Researcher: The target is a MarR family DNA-binding transcriptional regulator from Micromonospora avicenniae, possibly just one domain of it.

Target sequence: MRFIRNFGLHQPDRTPCGQPLPVSEAHALAEIARDGHLRQAELTRRLRLEKSTISRLVTNLERRGWITRQAASEDGRGVLLQLTEAGVTAAALQAEARRTRFTTLLARIPDDQRASVVHALQTLAEAADEKP

Starting design, a 66-residue minibinder: SFSKEELKLILLLMEAVLFFALDEKNELEDSDDEDEEEREEEIERLEDFIYKMRKATMAFSKYISQ

Backbone model:
């Protein structure tokens, strides 16, 4: 099996859907897609971003026609986010593109070095988490 | 210090590792085999890893895009 050549970094302008989503939008779309619907408060909890940032991401996804907002309950508390039909398609295309890109990137790492790379990234992530 | 190209590669690697960690967690959550306690512990370890990696990924993405 030929993995896709090392072109993820090589040809960013040739993605099937044009430009990739900003990282935070891609993550938000993916989280909503996992369940098909998701409360906005739960999205906030999963992404660990500020509420204003989450509100902006949701607005952008809604503007693209990929999600809708609904009142979450009888008492009107909370917002339920749900994929539209176009959103299901967009999420699937984005997930496939990201899987291909990331598989290609990681395939360059020799098998016996993958644990070391993951450990190094984990160390860096832990350093970033220890803010004053 | 890291060059802009090096920071972008680090970000891509973080995103890739995070992407597959979420895949693994999803598979564990959908699994109907094995000891529930062992599976729950693996899910907790993955959640801690995912939390830290996502936080770092979002910070790097914001920094690089400025």
């Amino acid at each position: 099996m030929r993995f896709i050549r090392n072109f993820g970094l090589h040809q960013p302008d040739r993605t099937p859907c044009g430009q990739p989503l900003p990282v935070s939008e891609a993550h938000a779309l993916a989280e909503i897609a996992r369940d098909g619907h998701l409360r906005q408060a739960e999205l906030t909890r999963r992404l660990r971003l500020e509420k204003s940032t989450i509100s902006r991401l949701v607005t952008n996804l809604e503007r693209r026609g990929w999600i809708t907002r609904q009142a979450a309950s009888e008492d009107g508390r909370g917002v339920l986010l749900q994929l539209t039909e176009a959103g299901v398609t967009a999420a699937a295309l984005q997930a496939e593109a990201r899987r291909t890109r990331f598989t290609t990137l990681l395939a360059r790492i020799p098998d016996d070095q993958r644990a070391s790379v993951v450990h190094a990234l984990q160390t860096l992530a832990e350093a970033a988490d220890e803010k004053p | 210090s890291f060059s802009k190209e090096e920071l972008k590669l680090i970000l891509l690697l973080m995103e890739a590792v995070l992407f597959f960690a979420l895949d693994e967690k999803n598979e564990l959550e959908d699994s109907d085999d094995e000891d529930e306690e062992e599976r729950e512990e693996e899910i907790e370890r993955l959640e801690d890893f995912i939390y830290k990696m996502r936080k770092a990924t979002m910070a790097f993405s914001k920094y690089i895009s400025q």

How does the design sit?

Modeller: All structures and outcomes here come from a prediction model rather than measurement, so real binding may differ. The binder lays two helices against the target. On the first, Leu13, Ala16, Val17, Phe19 and Phe20 cover a hydrophobic surface that includes the target's Phe102, Leu105, Leu106 and Leu121, while Glu15, Asp23 and Glu29 pair with target arginines. The second helix reaches the target's Leu121 and Ala125 on one side and Val23, His27 and Leu49 on the other. This design is our initial baseline.

Researcher: What happens if we change the binder's serine 61 to glutamate?

Modeller: The variant scores below the baseline. Ser61, on the second helix, rests against target Val23. Glutamate keeps that contact and adds a hydrogen bond to the valine's backbone, but binder Phe49 loses its packing on target Val118. The new bond may not repay the cost of putting a charge beside a nonpolar side chain.

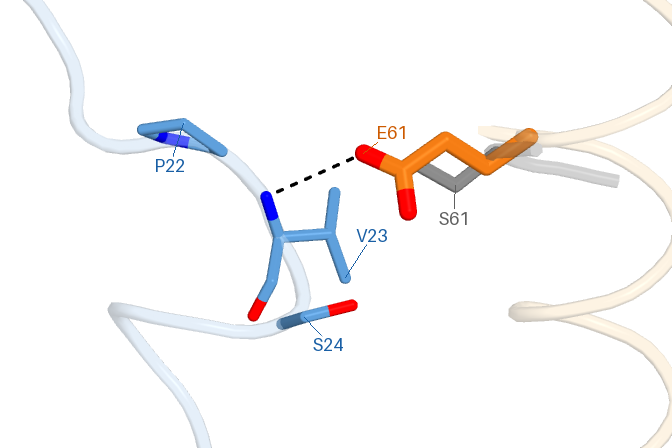
Serine 61 to glutamate beside target Pro22, Val23 and Ser24, with the old side chain gray, the new one orange and target residues blue. The close-ups each come from a single predicted structure, whose polar contacts are dashed; the text goes by what most predictions agree on, which may be fewer bonds.

Researcher: And methionine 53 to arginine?

Modeller: That is predicted to bind far worse. Met53 packs from the second helix onto target Leu121, and with arginine the model cannot place the binder reliably. Burying a positive charge on this hydrophobic surface is probably costly.

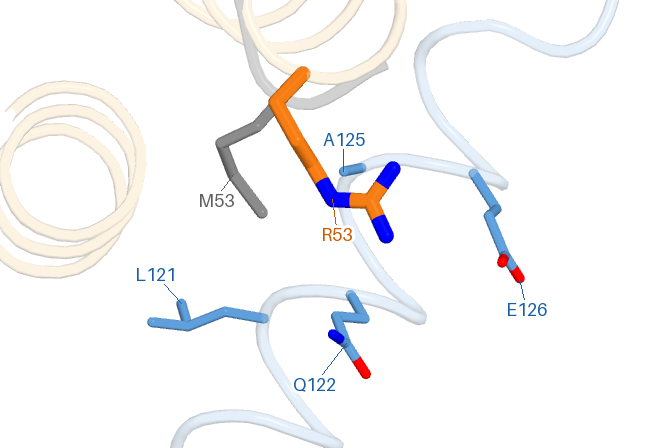
Methionine 53 to arginine, with target Leu121, Gln122, Ala125 and Glu126.

Researcher: What about phenylalanine 19 to aspartate, together with serine 61 to isoleucine?

Modeller: The predicted effect is strongly negative, and the binding arrangement becomes uncertain. Phe19 normally lies against the target's Arg98, Arg99 and Phe102, while Ser61 meets its Val23. Aspartate might seem to suit the arginines, but it gives up a broad aromatic face. That could explain the drop, though the two substitutions cannot be separated.

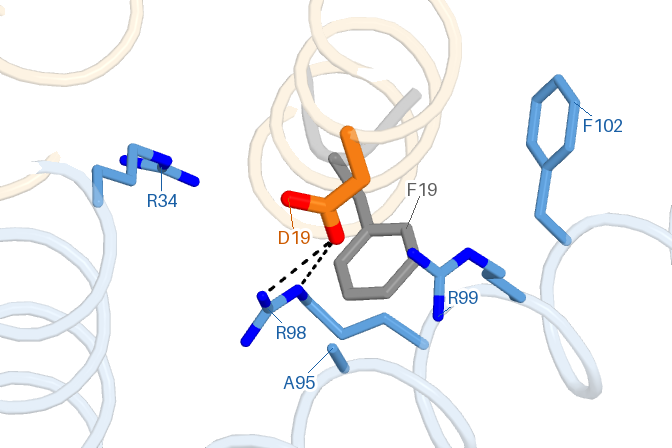
Phenylalanine 19 to aspartate, with target Arg98, Arg99 and Phe102.

Researcher: Suppose we combine leucine 13 to valine with alanine 56 to glycine.

Modeller: The pair scores below the baseline. Leu13 packs on target Leu105 and Leu121, which the shorter valine only grazes. Ala56 sits on target Ala125, and glycine hardly reaches it. Binder Met14 also comes away from target Leu124. Both substitutions remove nonpolar bulk, and glycine tends to loosen a helix, so either could contribute.

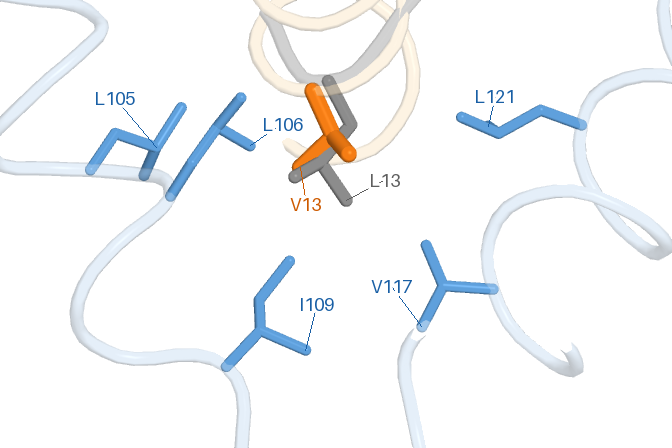
Leucine 13 to valine, with target Leu105, Val117 and Leu121.

Researcher: How does phenylalanine 19 to isoleucine fare?

Modeller: It is predicted to bind much worse. No dependable complex emerges once the ring lying on target Arg98, Arg99 and Phe102 is gone. Since isoleucine is also hydrophobic, the position seems to need the size or flat shape of phenylalanine.

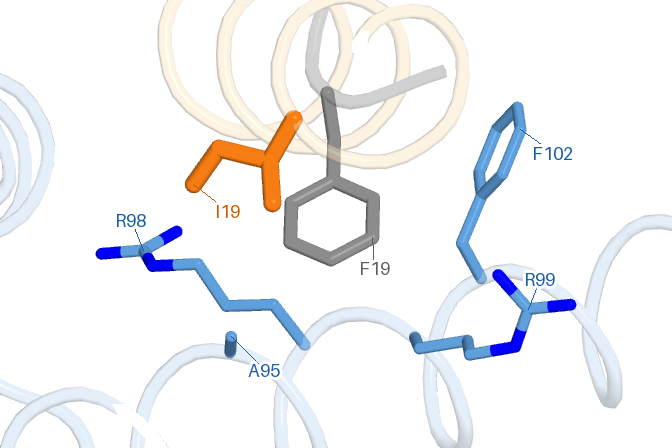
Phenylalanine 19 to isoleucine, with target Ala95, Arg98, Arg99 and Phe102.

Researcher: Take glutamate 15 to isoleucine, with phenylalanine 60 to leucine.

Modeller: This variant scores far below the baseline, with no trustworthy placement on the target. Glu15 packs on target Val23 and Phe102 and forms a salt bridge with Arg98, which isoleucine cannot make. Phe60 has no consistent target contact, though it could support the binder's own fold, so the loss cannot be assigned to one substitution.

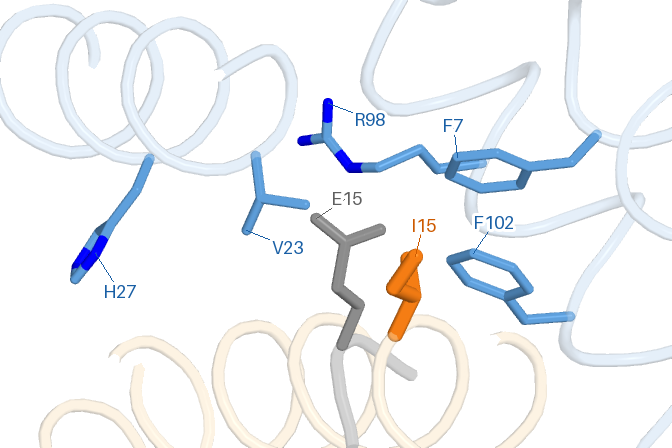
Glutamate 15 to isoleucine, with target Val23, Arg98 and Phe102.

Researcher: What does threonine 57 to proline do?

Modeller: Its predicted effect is sharply negative. Thr57 only brushes target Val23 and His27, yet with proline the model loses confidence in how the binder sits. The likely cause is the backbone: proline lacks the amide hydrogen that a helix needs, and may kink the second helix.

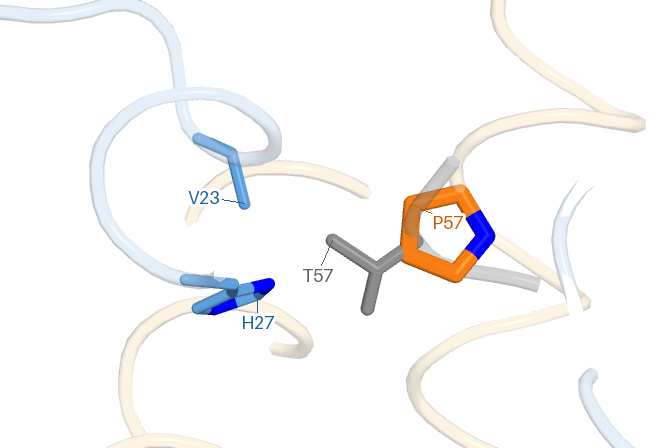
Threonine 57 to proline, with target Val23 and His27.

Researcher: And methionine 58 to leucine?

Modeller: It scores about level with the baseline, so methionine stays. Met58 packs on target Ser24, His27 and Leu49, and leucine keeps these and adds Leu47. Meanwhile target His27 gains a hydrogen bond from binder Glu15 and loses contact with binder Leu18. Either hydrophobic side chain appears to fit.

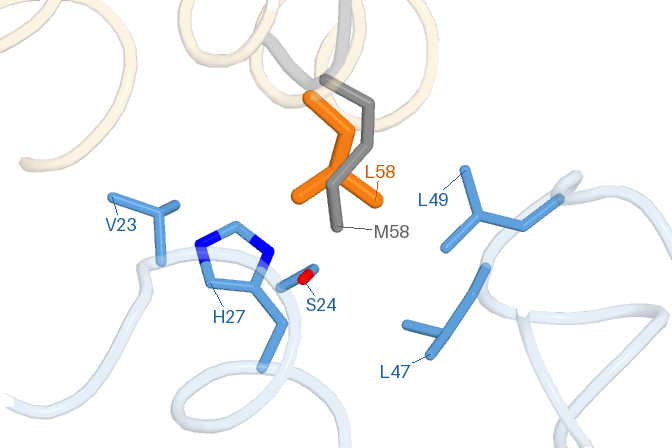
Methionine 58 to leucine, with target Ser24, His27, Leu47 and Leu49.

Researcher: What about leucine 13 to methionine?

Modeller: That is predicted to bind worse. Methionine keeps leucine's packing on target Leu105 and Leu121 and even reaches Ile109, although binder Leu18 leaves target His27. The contacts don't clearly explain the result. With the earlier valine variant, it suggests that leucine's shape suits this spot.

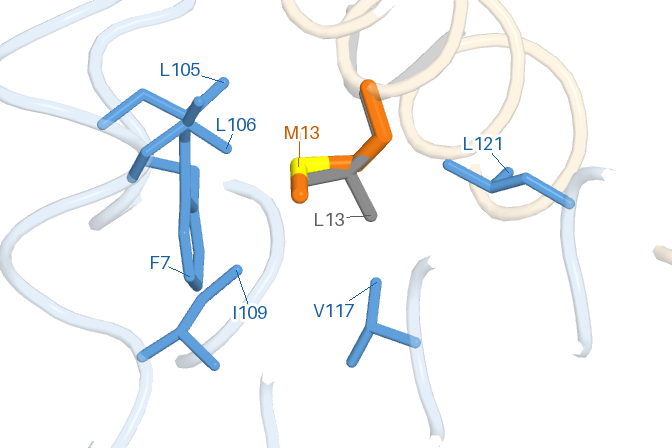
Leucine 13 to methionine, with target Leu105, Ile109 and Leu121.

Researcher: Consider glutamate 15 to lysine, plus arginine 54 to asparagine.

Modeller: Together they score far below the baseline, and the binder's position is unresolved. Lysine puts a positive charge where Glu15 paired with target Arg98. Arg54 hydrogen-bonds to target His27 and the Arg46 backbone, forms a salt bridge with Glu31 and packs on Leu47, a span that asparagine is probably too short to cover. Either substitution could be responsible.

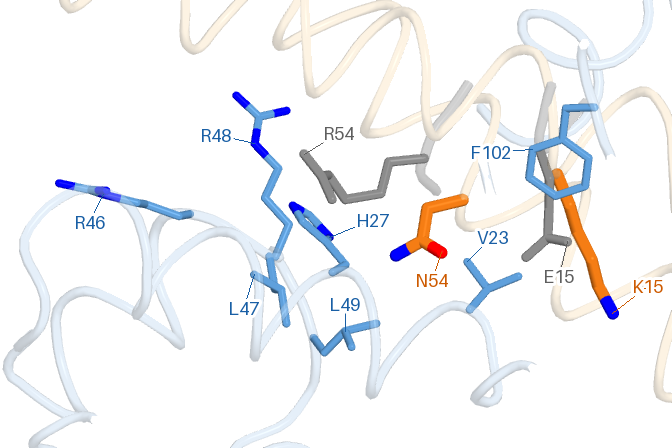
Arginine 54 to asparagine and glutamate 15 to lysine, with target Val23, His27, Arg46, Leu47 and Phe102.

Researcher: How about methionine 14 to valine?

Modeller: The predicted effect is heavily negative. Met14 reaches from the first helix to target Leu124, and with valine the model finds no convincing complex. Valine is shorter and branches near the backbone, so it may both miss the leucine and sit less comfortably in the helix.

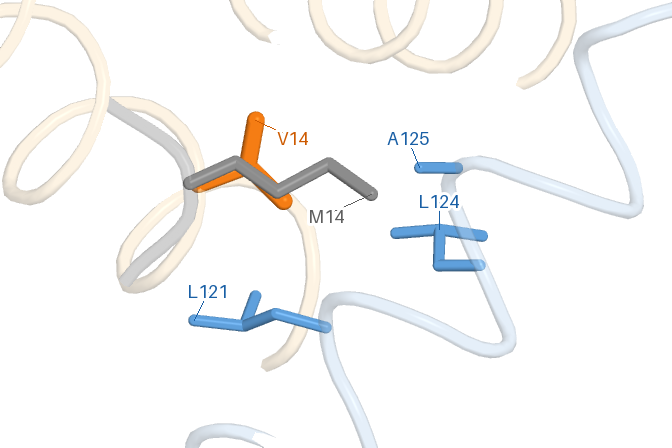
Methionine 14 to valine, with target Leu121, Leu124 and Ala125.

Researcher: And glutamate 15 to valine?

Modeller: It is predicted to bind far worse, again without a reliable placement. Valine might suit the target's Val23 and Phe102, but it cannot replace the salt bridge to Arg98. This substitution comes alone, so it shows that Glu15 matters, plausibly through its charge and reach.

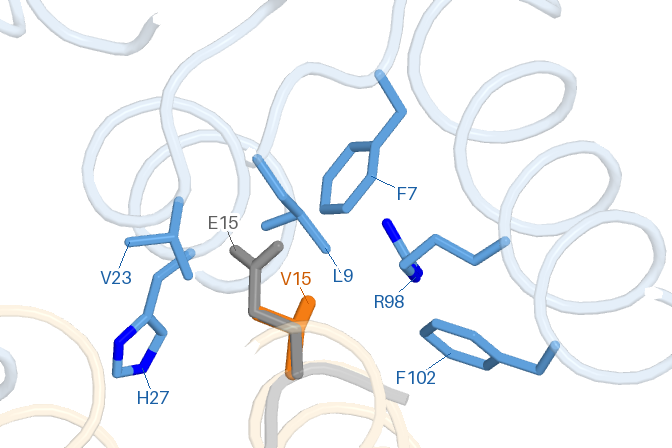
Glutamate 15 to valine, with target Val23, Arg98 and Phe102.

Researcher: What happens with arginine 54 to leucine?

Modeller: The variant scores above the baseline and takes its place. Arginine's hydrogen bonds and its salt bridge to target Glu31 go, and leucine packs among target Val23, His27, Leu47 and Leu49. That largely nonpolar pocket probably suits a compact hydrophobic side chain better. Elsewhere, binder Lys25 takes over the pairing with Glu31, and binder Asn26 and Asp30 engage target Arg34, though Met58 loses touch with target His27.

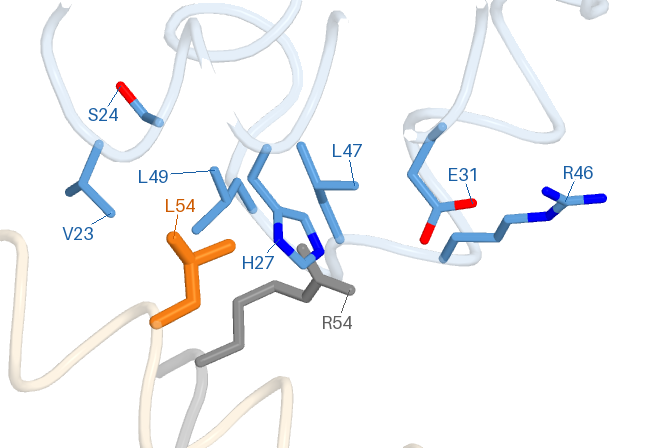
Arginine 54 to leucine, with target Val23, His27, Glu31, Leu47 and Leu49.

Researcher: From that baseline, what about lysine 25 to asparagine with methionine 53 to tryptophan?

Modeller: The predicted effect is strongly negative, leaving the complex ill defined. Lys25 pairs with target Glu31, though it also lies near the like-charged Arg46, and asparagine removes that charge. Met53 packs on target Leu121 and Ala125, where tryptophan may be too bulky. Their separate effects are unknown.

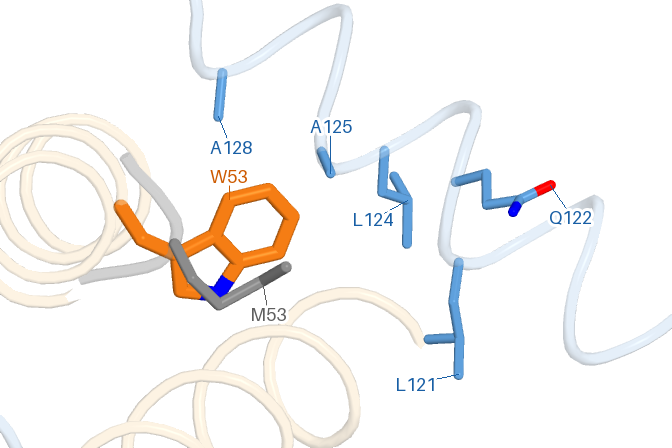
Methionine 53 to tryptophan, with target Leu121, Leu124 and Ala125.

Researcher: And glutamate 5 to asparagine, with glutamate 15 to aspartate?

Modeller: This scores below the baseline. Position 5 loses its contact with target Ile4. Asp15 retains the packing on target Val23 and Phe102 and the salt bridge to Arg98, but the binder's Lys25 and Asp30 lose their salt bridges, and its Leu54 leaves target His27. The shorter acid may shift the binder, although position 5 could also contribute. Among the variants at position 15, only this one keeps both the negative charge and a defined complex.

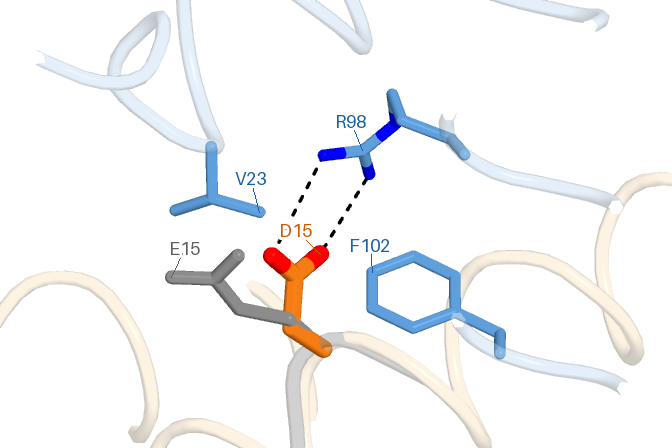
Glutamate 15 to aspartate, with target Val23, Arg98 and Phe102.

Researcher: Suppose we pair leucine 22 to isoleucine with leucine 54 to threonine.

Modeller: That variant is predicted to bind much worse. Ile22 packs on target His27 just as leucine does. Thr54, however, keeps only target Leu49, losing Val23, His27 and Leu47. Salt bridges from binder Glu15, Lys25 and Asp48 also disappear. The contacts point to a small, polar threonine underfilling the pocket, though it is not tested alone.

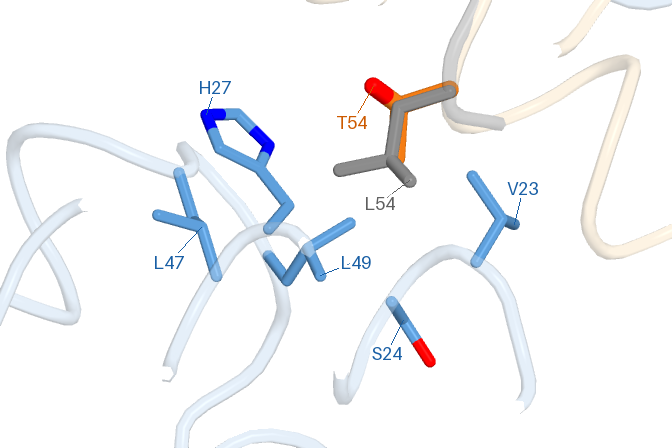
Leucine 54 to threonine, with target Val23, His27, Leu47 and Leu49.

Researcher: What about leucine 12 to glutamate, with leucine 22 to isoleucine?

Modeller: The predicted effect is positive, and both substitutions enter the baseline. Leu12 packs on target Phe7, Phe102 and Leu105. Glutamate gives up the phenylalanines, keeps Leu105 and forms a salt bridge with Arg101, while Ile22 stays on target His27. Binder Lys25 loses target Glu31 and sits near the like-charged Arg34, and binder Leu54 slips off His27. The new charge pair is a plausible source of the gain, but neither substitution is isolated.

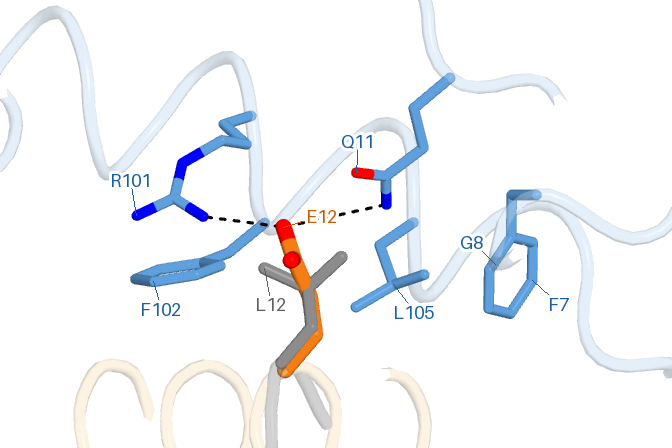
Leucine 12 to glutamate, with target Phe7, Arg101, Phe102 and Leu105.

Researcher: Which design comes out best overall?

Modeller: The one carrying arginine 54 to leucine, leucine 12 to glutamate and leucine 22 to isoleucine. It is predicted to bind far better than the starting design, with a confidently modelled interface.

Final sequence: SFSKEELKLILELMEAVLFFAIDEKNELEDSDDEDEEEREEEIERLEDFIYKMLKATMAFSKYISQ

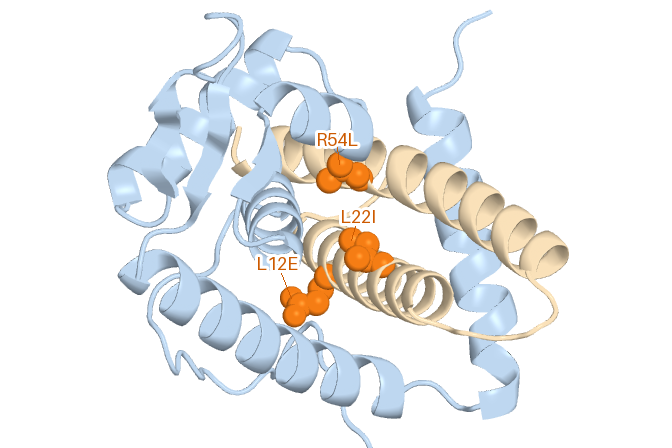
The whole final complex, with the target pale blue, the binder pale orange and the side chains that differ from the start as orange spheres.

Researcher: So what does this target want from a binder?

Modeller: The predictions favor a closely fitted hydrophobic core edged with acidic side chains. On the first helix, that means leucine at 13, methionine at 14 and aromatic rings at 19 and 20 against target Phe102, though position 20 is untested. On the second, it means methionine at 53 against target Leu121, leucine at 54 by target Val23 and Leu49, and methionine or leucine at 58.

For the target's arginines, the predictions favor glutamate at binder position 15, facing Arg98, and probably at 12, facing Arg101. The binder's Asp23, Glu29, Asp30 and Asp48 add further modelled salt bridges.

They disfavor removing the acid at 15, putting short branched side chains at 14 or 19, placing a charge at 53 or 61, and introducing proline into the second helix. Smaller residues at 13, 54 and 56 and a bulkier one at 53 also look unfavorable, though that evidence comes from paired substitutions.